Mutational analysis of a minibinder against a YggU family protein

The target is a YggU family protein with the sequence: MYIHVKVVAGAPKESFSPRPSRAGQAKSSDHFEVSVKEKAERNEANNRVLALVASHFKVPVAKVRIVNGHRHPSKLLVVED

The starting design is an 81-residue minibinder: GLILYKVYIEDYDIEFEYTADEGTSLVELAKQVVEKIKEEYPELVKSSVLEITESNIEYDEESETMMIAFDGLTIFVRRLN

Modelled complex:
């Protein structure tokens, strides 16, 4: 399953929430906003994003991969289950 | 043959499908997608010259998914078929 994640790195608090769907006014099931405390330095923020996504979907972190946006706040991820 | 893509424009929550010929290069596909966006959403593409190179593109071979960063836009292009 593919999900879109908008990341705020270096945030004062961690958060994980779905984004509202614009078209239907229903919450999107595949779009999320994620804040992590880690700085936007390469692997630190990305590793925490993977852990939070894995926790949310209740899968091992090895089943979550960044597809695009490794160095960009807008990311596409795949969750294998 | 024809390949069907889902196009997603980050921050605007715009999605549409795009069809391209099999064998279209990534750079050419990116140009076609940005041209389509300029046609349908002219307010989003401010540049009059659509110069897109591999430096604008991040590609994941396993998922056949591309991220385009151009003119302040972040665009995801994912193969569907």
């Amino acid at each position: 399953m593919y999900i879109h994640v908008k990341v705020v790195a270096g945030a004062p608090k961690e958060s994980f929430s779905p984004r509202p769907s614009r078209a239907g006014q229903a919450k999107s099931s595949d779009h999320f906003e994620v804040s992590v405390k880690e700085k936007a330095e390469r692997n630190e923020a990305n590793n925490r994003v993977l852990a939070l996504v894995a926790s949310h979907f209740k899968v091992p972190v090895a089943k979550v991969r960044i597809v695009n946006g490794h160095r960009h706040p807008s990311k596409l991820l795949v969750v294998e289950d | 043959g024809l390949i069907l893509y889902k196009v997603y424009i980050e921050d605007y929550d715009i999605e549409f499908e795009y069809t391209a010929d099999e064998g279209t290069s990534l750079v050419e596909l990116a140009k076609q997608v940005v041209e389509k966006i300029k046609e349908e959403y002219p307010e989003l593409v401010k540049s009059s010259v659509l110069e897109i190179t591999e430096s604008n593109i991040e590609y994941d071979e396993e998922s056949e998914t591309m991220m385009i960063a151009f003119d302040g836009l972040t665009i995801f292009v994912r193969r569907l078929n």

All structures and effects reported here are predictions from a structural model, plausible but not verified by experiment.

The first candidate carries the binder mutations E10D and N56D, which, per the model, probably raise affinity. In a binder loop, E10 forms a salt bridge with target R19 and rests against S74. The shorter D10 keeps that bridge, adds one to target K6 and hydrogen bonds to S74. Loop position 56 has no stable contact either way, so D10 is the likelier contributor, though it is not tested alone. This candidate becomes the working design.

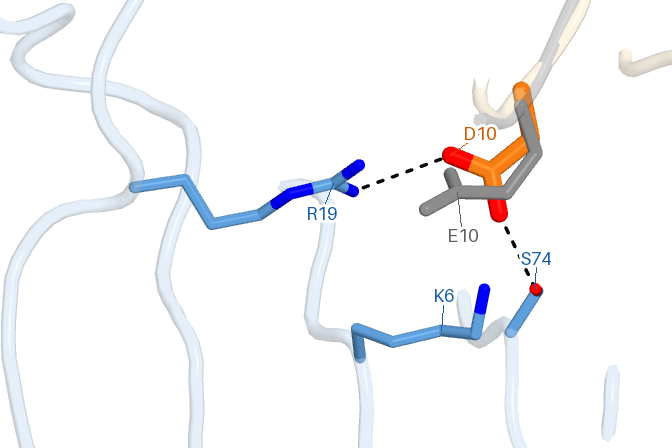
E10D beside target K6, R19 and S74, with the old side chain in gray, the new one in orange and target residues in blue. Each close-up shows one of several predicted models, with close polar atoms joined by dashes; the description keeps to bonds found in a majority of the models.

The predicted effect of E58Y with F76V is strongly detrimental. On binder strand 3, E58 hydrogen bonds to target N68, G69 and H70, while F76 on strand 5 lies against target H4, N68, S74, K75 and L76. The variant cannot be placed reliably, but valine would presumably cover less of that surface, and tyrosine may fit the polar site poorly. Neither mutation is kept.

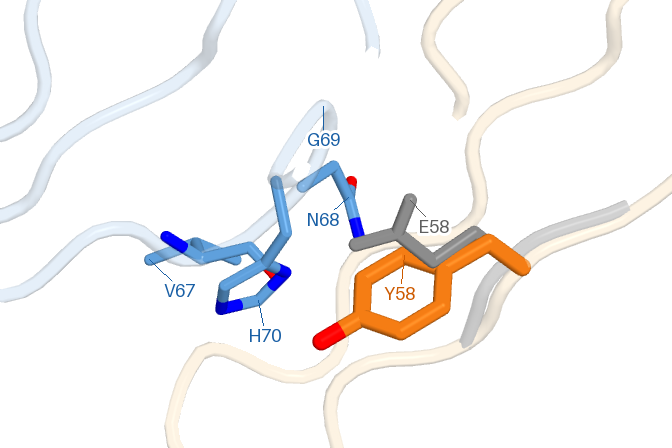
E58Y, overlaid on the earlier design's pose, near target V67, N68, G69 and H70.

With D11N and D13S, the binder is expected to hold the target more loosely. Loop residue D11 loses its salt bridge to target K6, while S13 on strand 2 settles against target S21 and R22, which D13 only grazes. Removing two negative charges near a basic patch may explain the decline, and the pair is dropped.

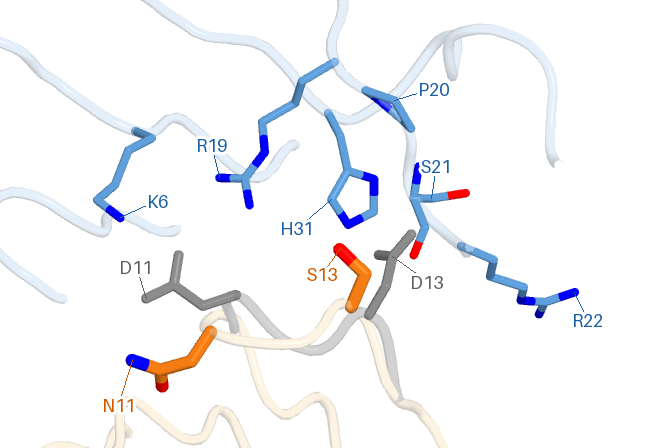
D11N and D13S near target K6, R19, S21 and R22.

In the D10T and E58L candidate, modelled binding is much weaker than in the working design, which stands. No reliable complex emerges. Threonine cannot reproduce the salt bridges from D10 to target K6 and R19, and a leucine side chain cannot hydrogen bond to target G69 or H70, so either loss could be responsible.

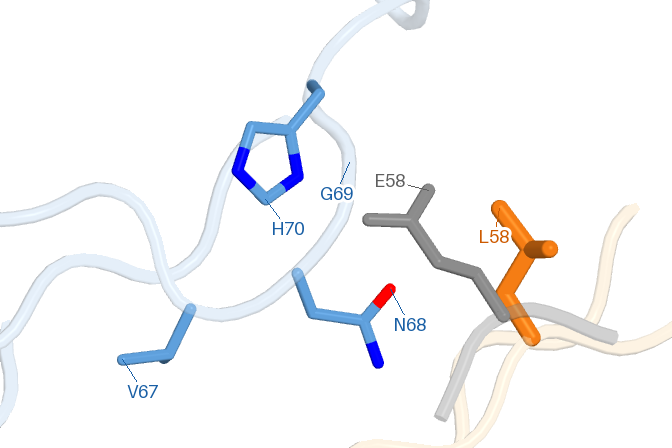
E58L beside target V67, N68, G69 and H70.

According to the prediction, the D11F and E62D candidate binds far worse than the working design. Two loop salt bridges disappear, D11 to target K6 and E62 to target R65. F11 merely brushes target K6 and R22, and the shorter D62 hardly reaches R65, so little seems to be gained in exchange. Both are discarded.

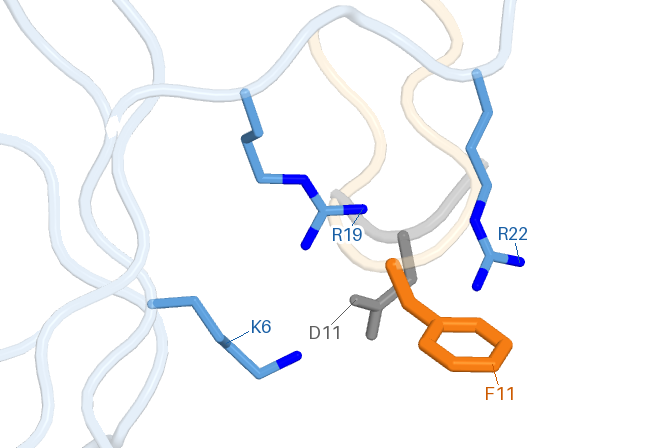
D11F near target K6, R19 and R22.

D10N with M67Q gives a much worse predicted binder, with no dependable docking geometry, and is set aside. Asparagine preserves the shape of D10 but lacks the charge that pairs with target K6 and R19. On strand 4, glutamine is more polar than the methionine that lies against target N68, G69 and H72. Either change may contribute.

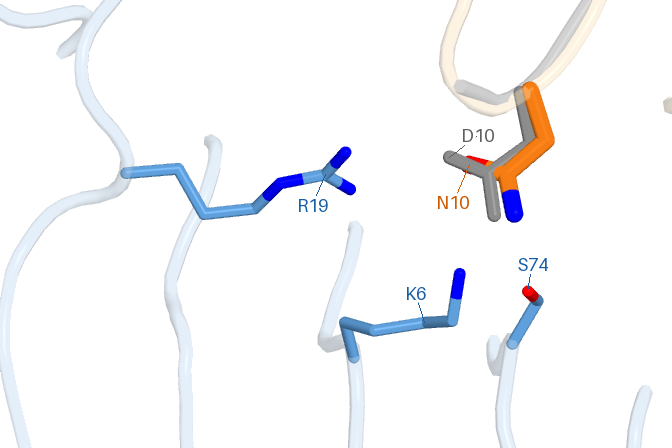
D10N, overlaid on the earlier design's pose, with target K6, R19 and S74.

Per the model, D13Q with R78K probably lowers affinity. Q13 leans on target R22, and K78 on strand 5 touches target Y2 as the arginine does. Elsewhere, packing is lost at target R65 and V67 and gained at S74. These small shifts do not clearly explain the result, and the working design is retained.

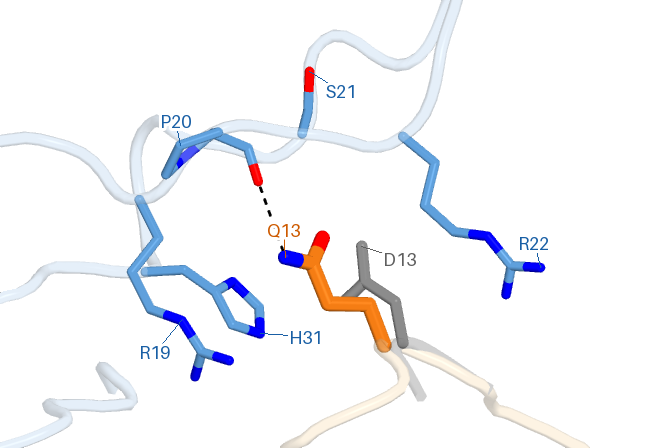
D13Q near target R19, S21, R22 and H31.

No appreciable effect on affinity is expected from D13N with E62Q. N13 turns a glancing contact into hydrogen bonds with the backbone of target P20 and R22, while Q62 stays against target R65 without the salt bridge. Gain and loss may cancel, and the pair is not carried forward.

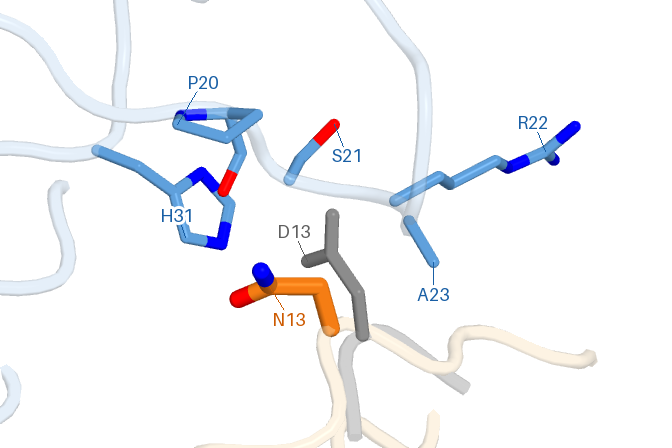
D13N beside target P20, S21, R22, A23 and H31.

With T74E and R78K, the binder is predicted to bind about as before. On strand 5, T74 hydrogen bonds to target H72, whereas E74 rests against target S74 instead, and K78 only skims target Y2. The bond to H72 thus appears dispensable. The working design is unchanged.

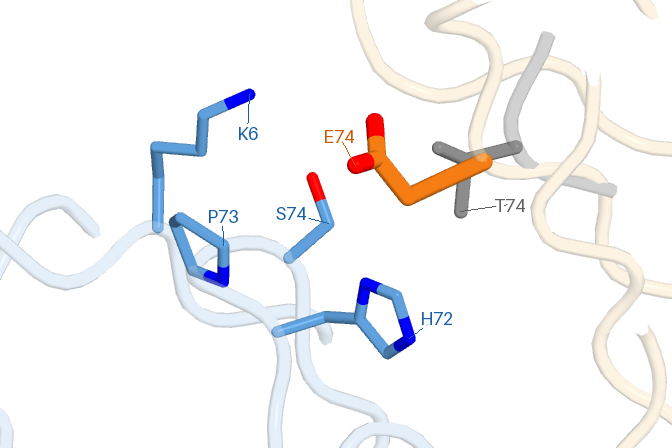
T74E near target K6, H72, P73 and S74.

In the E62R and A69S candidate, computed binding is stronger than in the working design. E62 pairs with target R65 but lies near the like-charged target E80. R62 reverses the arrangement, bridging to E80 while still lying against R65, which may be the better trade. Position 69 on strand 4 has no persistent contact before or after, though an indirect effect is possible. Both mutations enter the working design.

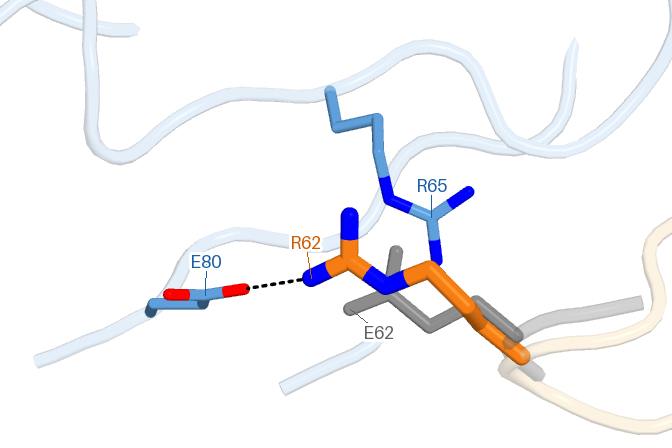
E62R with target R65 and E80.

According to the prediction, the D11E and T65A candidate binds better than the working design. E11 gives up the salt bridge to target K6 but stays negative. On strand 4, A65 keeps its backbone hydrogen bond to target N68 and loses the threonine's packing against V67 and L76. Meanwhile, binder S63 gains hydrogen bonds to target Y2 and R65, and D10 gains a backbone bond to target R19. The benefit may come from these neighbours settling more closely. Both mutations are adopted.

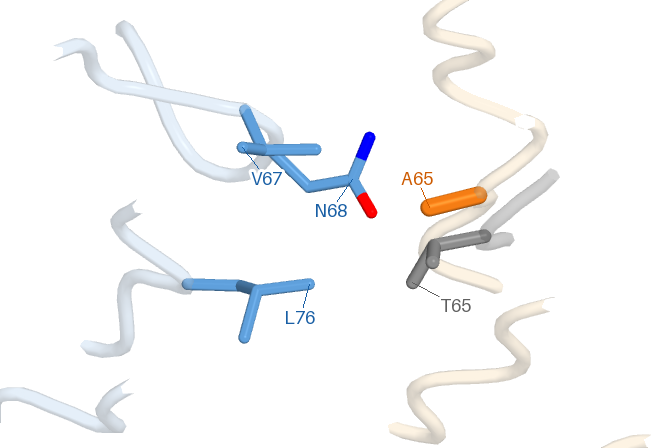
T65A beside target V67, N68 and L76.

D60L with F76I yields a far worse predicted binder that cannot be positioned with confidence. On strand 3, D60 forms a salt bridge with target R65, which leucine cannot do. Isoleucine also lacks the broad ring that F76 lays across target H4, N68 and S74 to L76, suggesting that hydrophobicity alone may not suffice there. The pair is rejected.

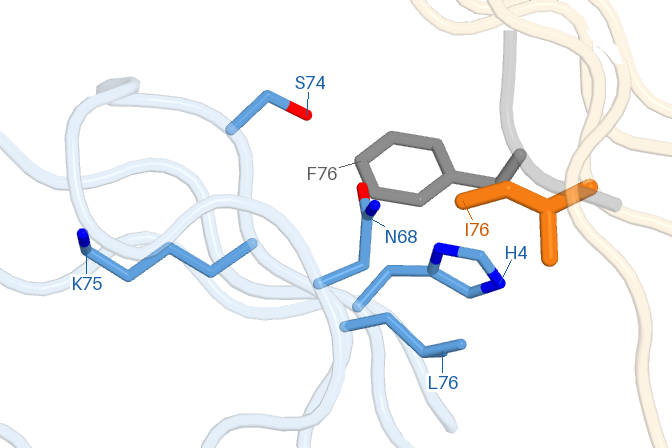
F76I among target H4, N68, S74, K75 and L76.

Per the model, Y8R with D60I probably lowers affinity sharply. On strand 1, Y8 lies against target H4 and H31 and hydrogen bonds to R19 and H31. R8 keeps the packing but loses those bonds and brings positive charge near R19. I60 forfeits the bridge to target R65, and the links from D10 to target K6 and from E58 to target H70 also break. This widespread loss plausibly outweighs new bonds from D13 to target R22 and H31, and neither mutation is kept.

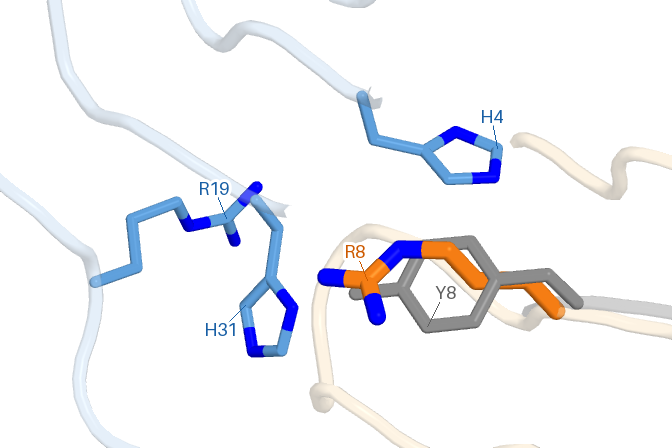
Y8R beside target H4, R19 and H31.

The expected effect of Y8R with M66E is severely detrimental, and no trustworthy complex is obtained. R8 may again repel target R19. M66 on strand 4 contacts target N68 only through its backbone, so any harm from glutamate could be indirect, perhaps through the binder's own fold. The working design stands.

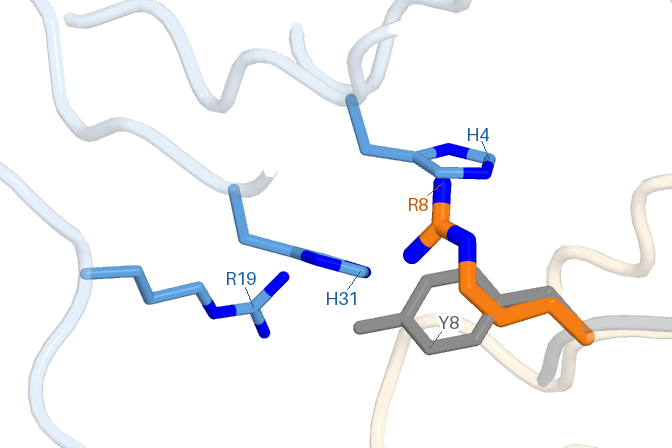
Y8R, overlaid on the earlier design's pose, with target H4, R19 and H31.

With Y8T and D60K, the binder is modelled to hold the target far more loosely. T8 reaches only target H4, and K60 still touches target V67 but replaces the acidic partner of R65 with a positive charge. A new salt bridge from the binder's own K6 to target D30 apparently does not compensate, and the candidate is dropped.

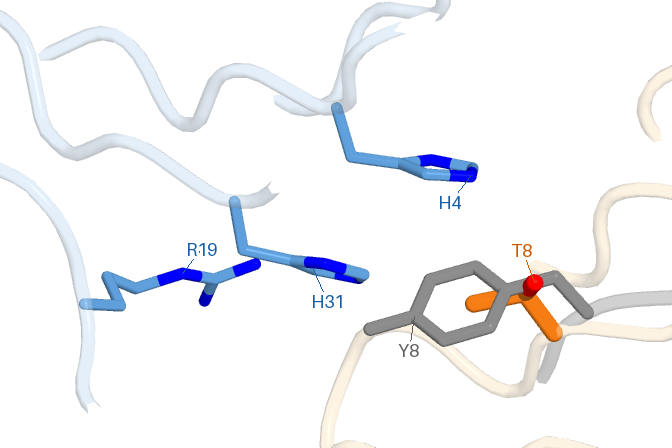
Y8T near target H4, R19 and H31.

In the D10Y and A65T candidate, predicted binding is much weaker than in the working design, and the bound arrangement is uncertain. A65T restores a residue that earlier working designs accommodate. Suspicion therefore falls on the bulky, neutral tyrosine, which cannot form the salt bridges to target K6 and R19. Neither is retained.

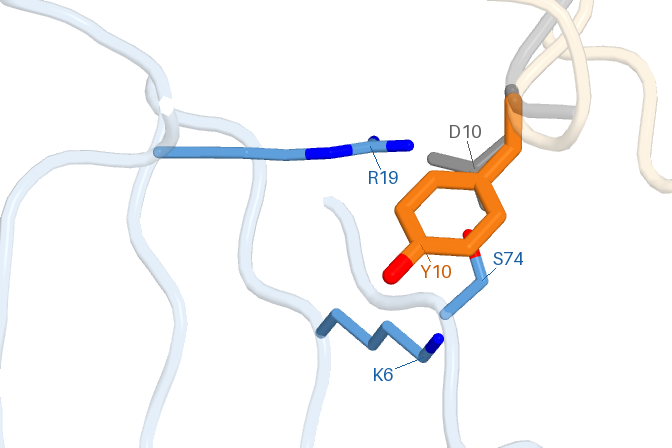
D10Y beside target K6, R19 and S74.

According to the prediction, the Y8D and R78K candidate binds much like the working design, which it does not replace. D8 still touches target H4 and hydrogen bonds to H31, K78 remains against target Y2, and binder K6 bridges to target D30. A ring at position 8 therefore seems inessential, perhaps because an acid suits the neighbourhood of target R19.

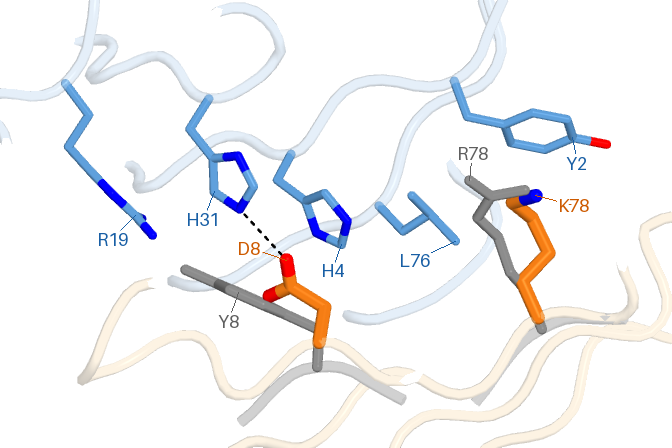
Y8D and R78K with target Y2, H4, R19, H31 and L76.

D60M with M67T gives a far worse computed binder with no well-defined placement, and is discarded. Methionine cannot replace the salt bridge from D60 to target R65, and the short threonine probably covers less of target N68, G69 and H72 than M67 does. Their shares cannot be separated.

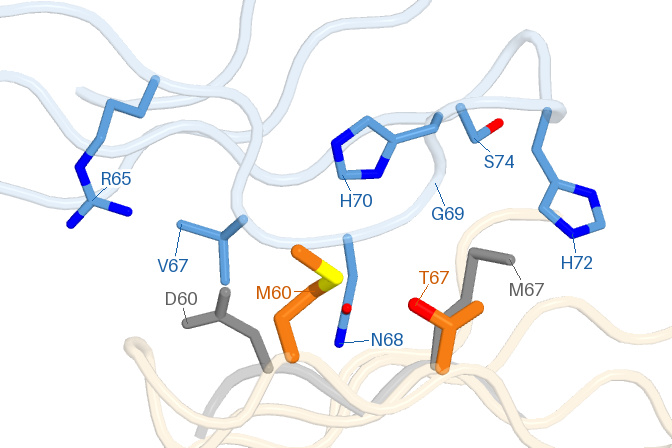
D60M and M67T near target R65, V67, N68, G69 and H72.

Per the model, D10F with R62E probably reduces affinity. F10 lies against target K6 and S74 but makes none of the aspartate's salt bridges or hydrogen bonds. E62 regains its bridge to target R65, along with its unfavorable proximity to E80. Both changes may cost something, and neither is adopted.

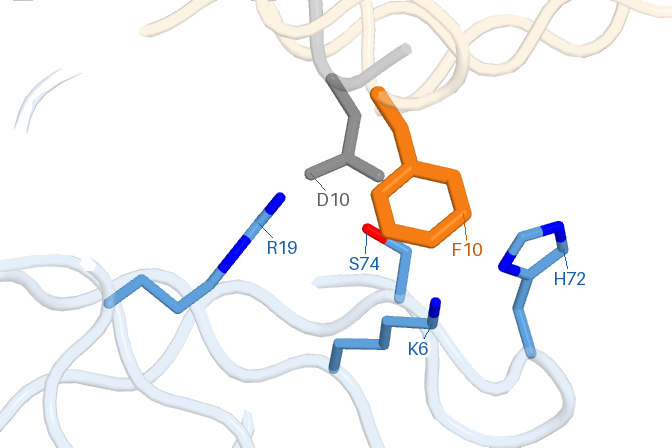
D10F beside target K6, R19, H72 and S74.

The best design overall carries E10D, D11E, N56D, E62R, T65A and A69S. It has a confidently modelled interface and is predicted to bind far better than the starting design.

Its sequence is: GLILYKVYIDEYDIEFEYTADEGTSLVELAKQVVEKIKEEYPELVKSSVLEITESDIEYDERSEAMMISFDGLTIFVRRLN

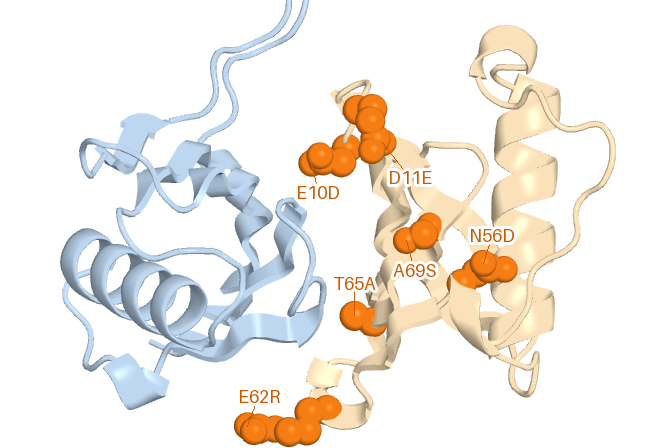
The final complex, with the target in pale blue, the binder in pale orange and side chains that differ from the start as orange spheres.

The predictions favor a binder that lays strands 3 to 5 against target R65 to L76, with backbone hydrogen bonds to N68 and well-placed charges around them. The main charged anchors appear to be a short acid at binder position 10 for target K6, R19 and S74, glutamate at 58 for target G69 and H70, and aspartate at 60 for target R65. Methionine at 67 and phenylalanine at 76 supply broad packing. The favored design also has an acid at 11, arginine at 62 facing target E80, and a small residue at 65. Because mutations are tested in pairs, these assignments are inferences.

Positions 8, 13, 74 and 78 appear more tolerant, each accepting a substitution in a candidate with little change in predicted binding. The predictions argue against neutralizing position 10 or 11, putting hydrophobic or aromatic residues at 58 or 60, placing positive charge at 8 or 60, and making 67 or 76 smaller or more polar.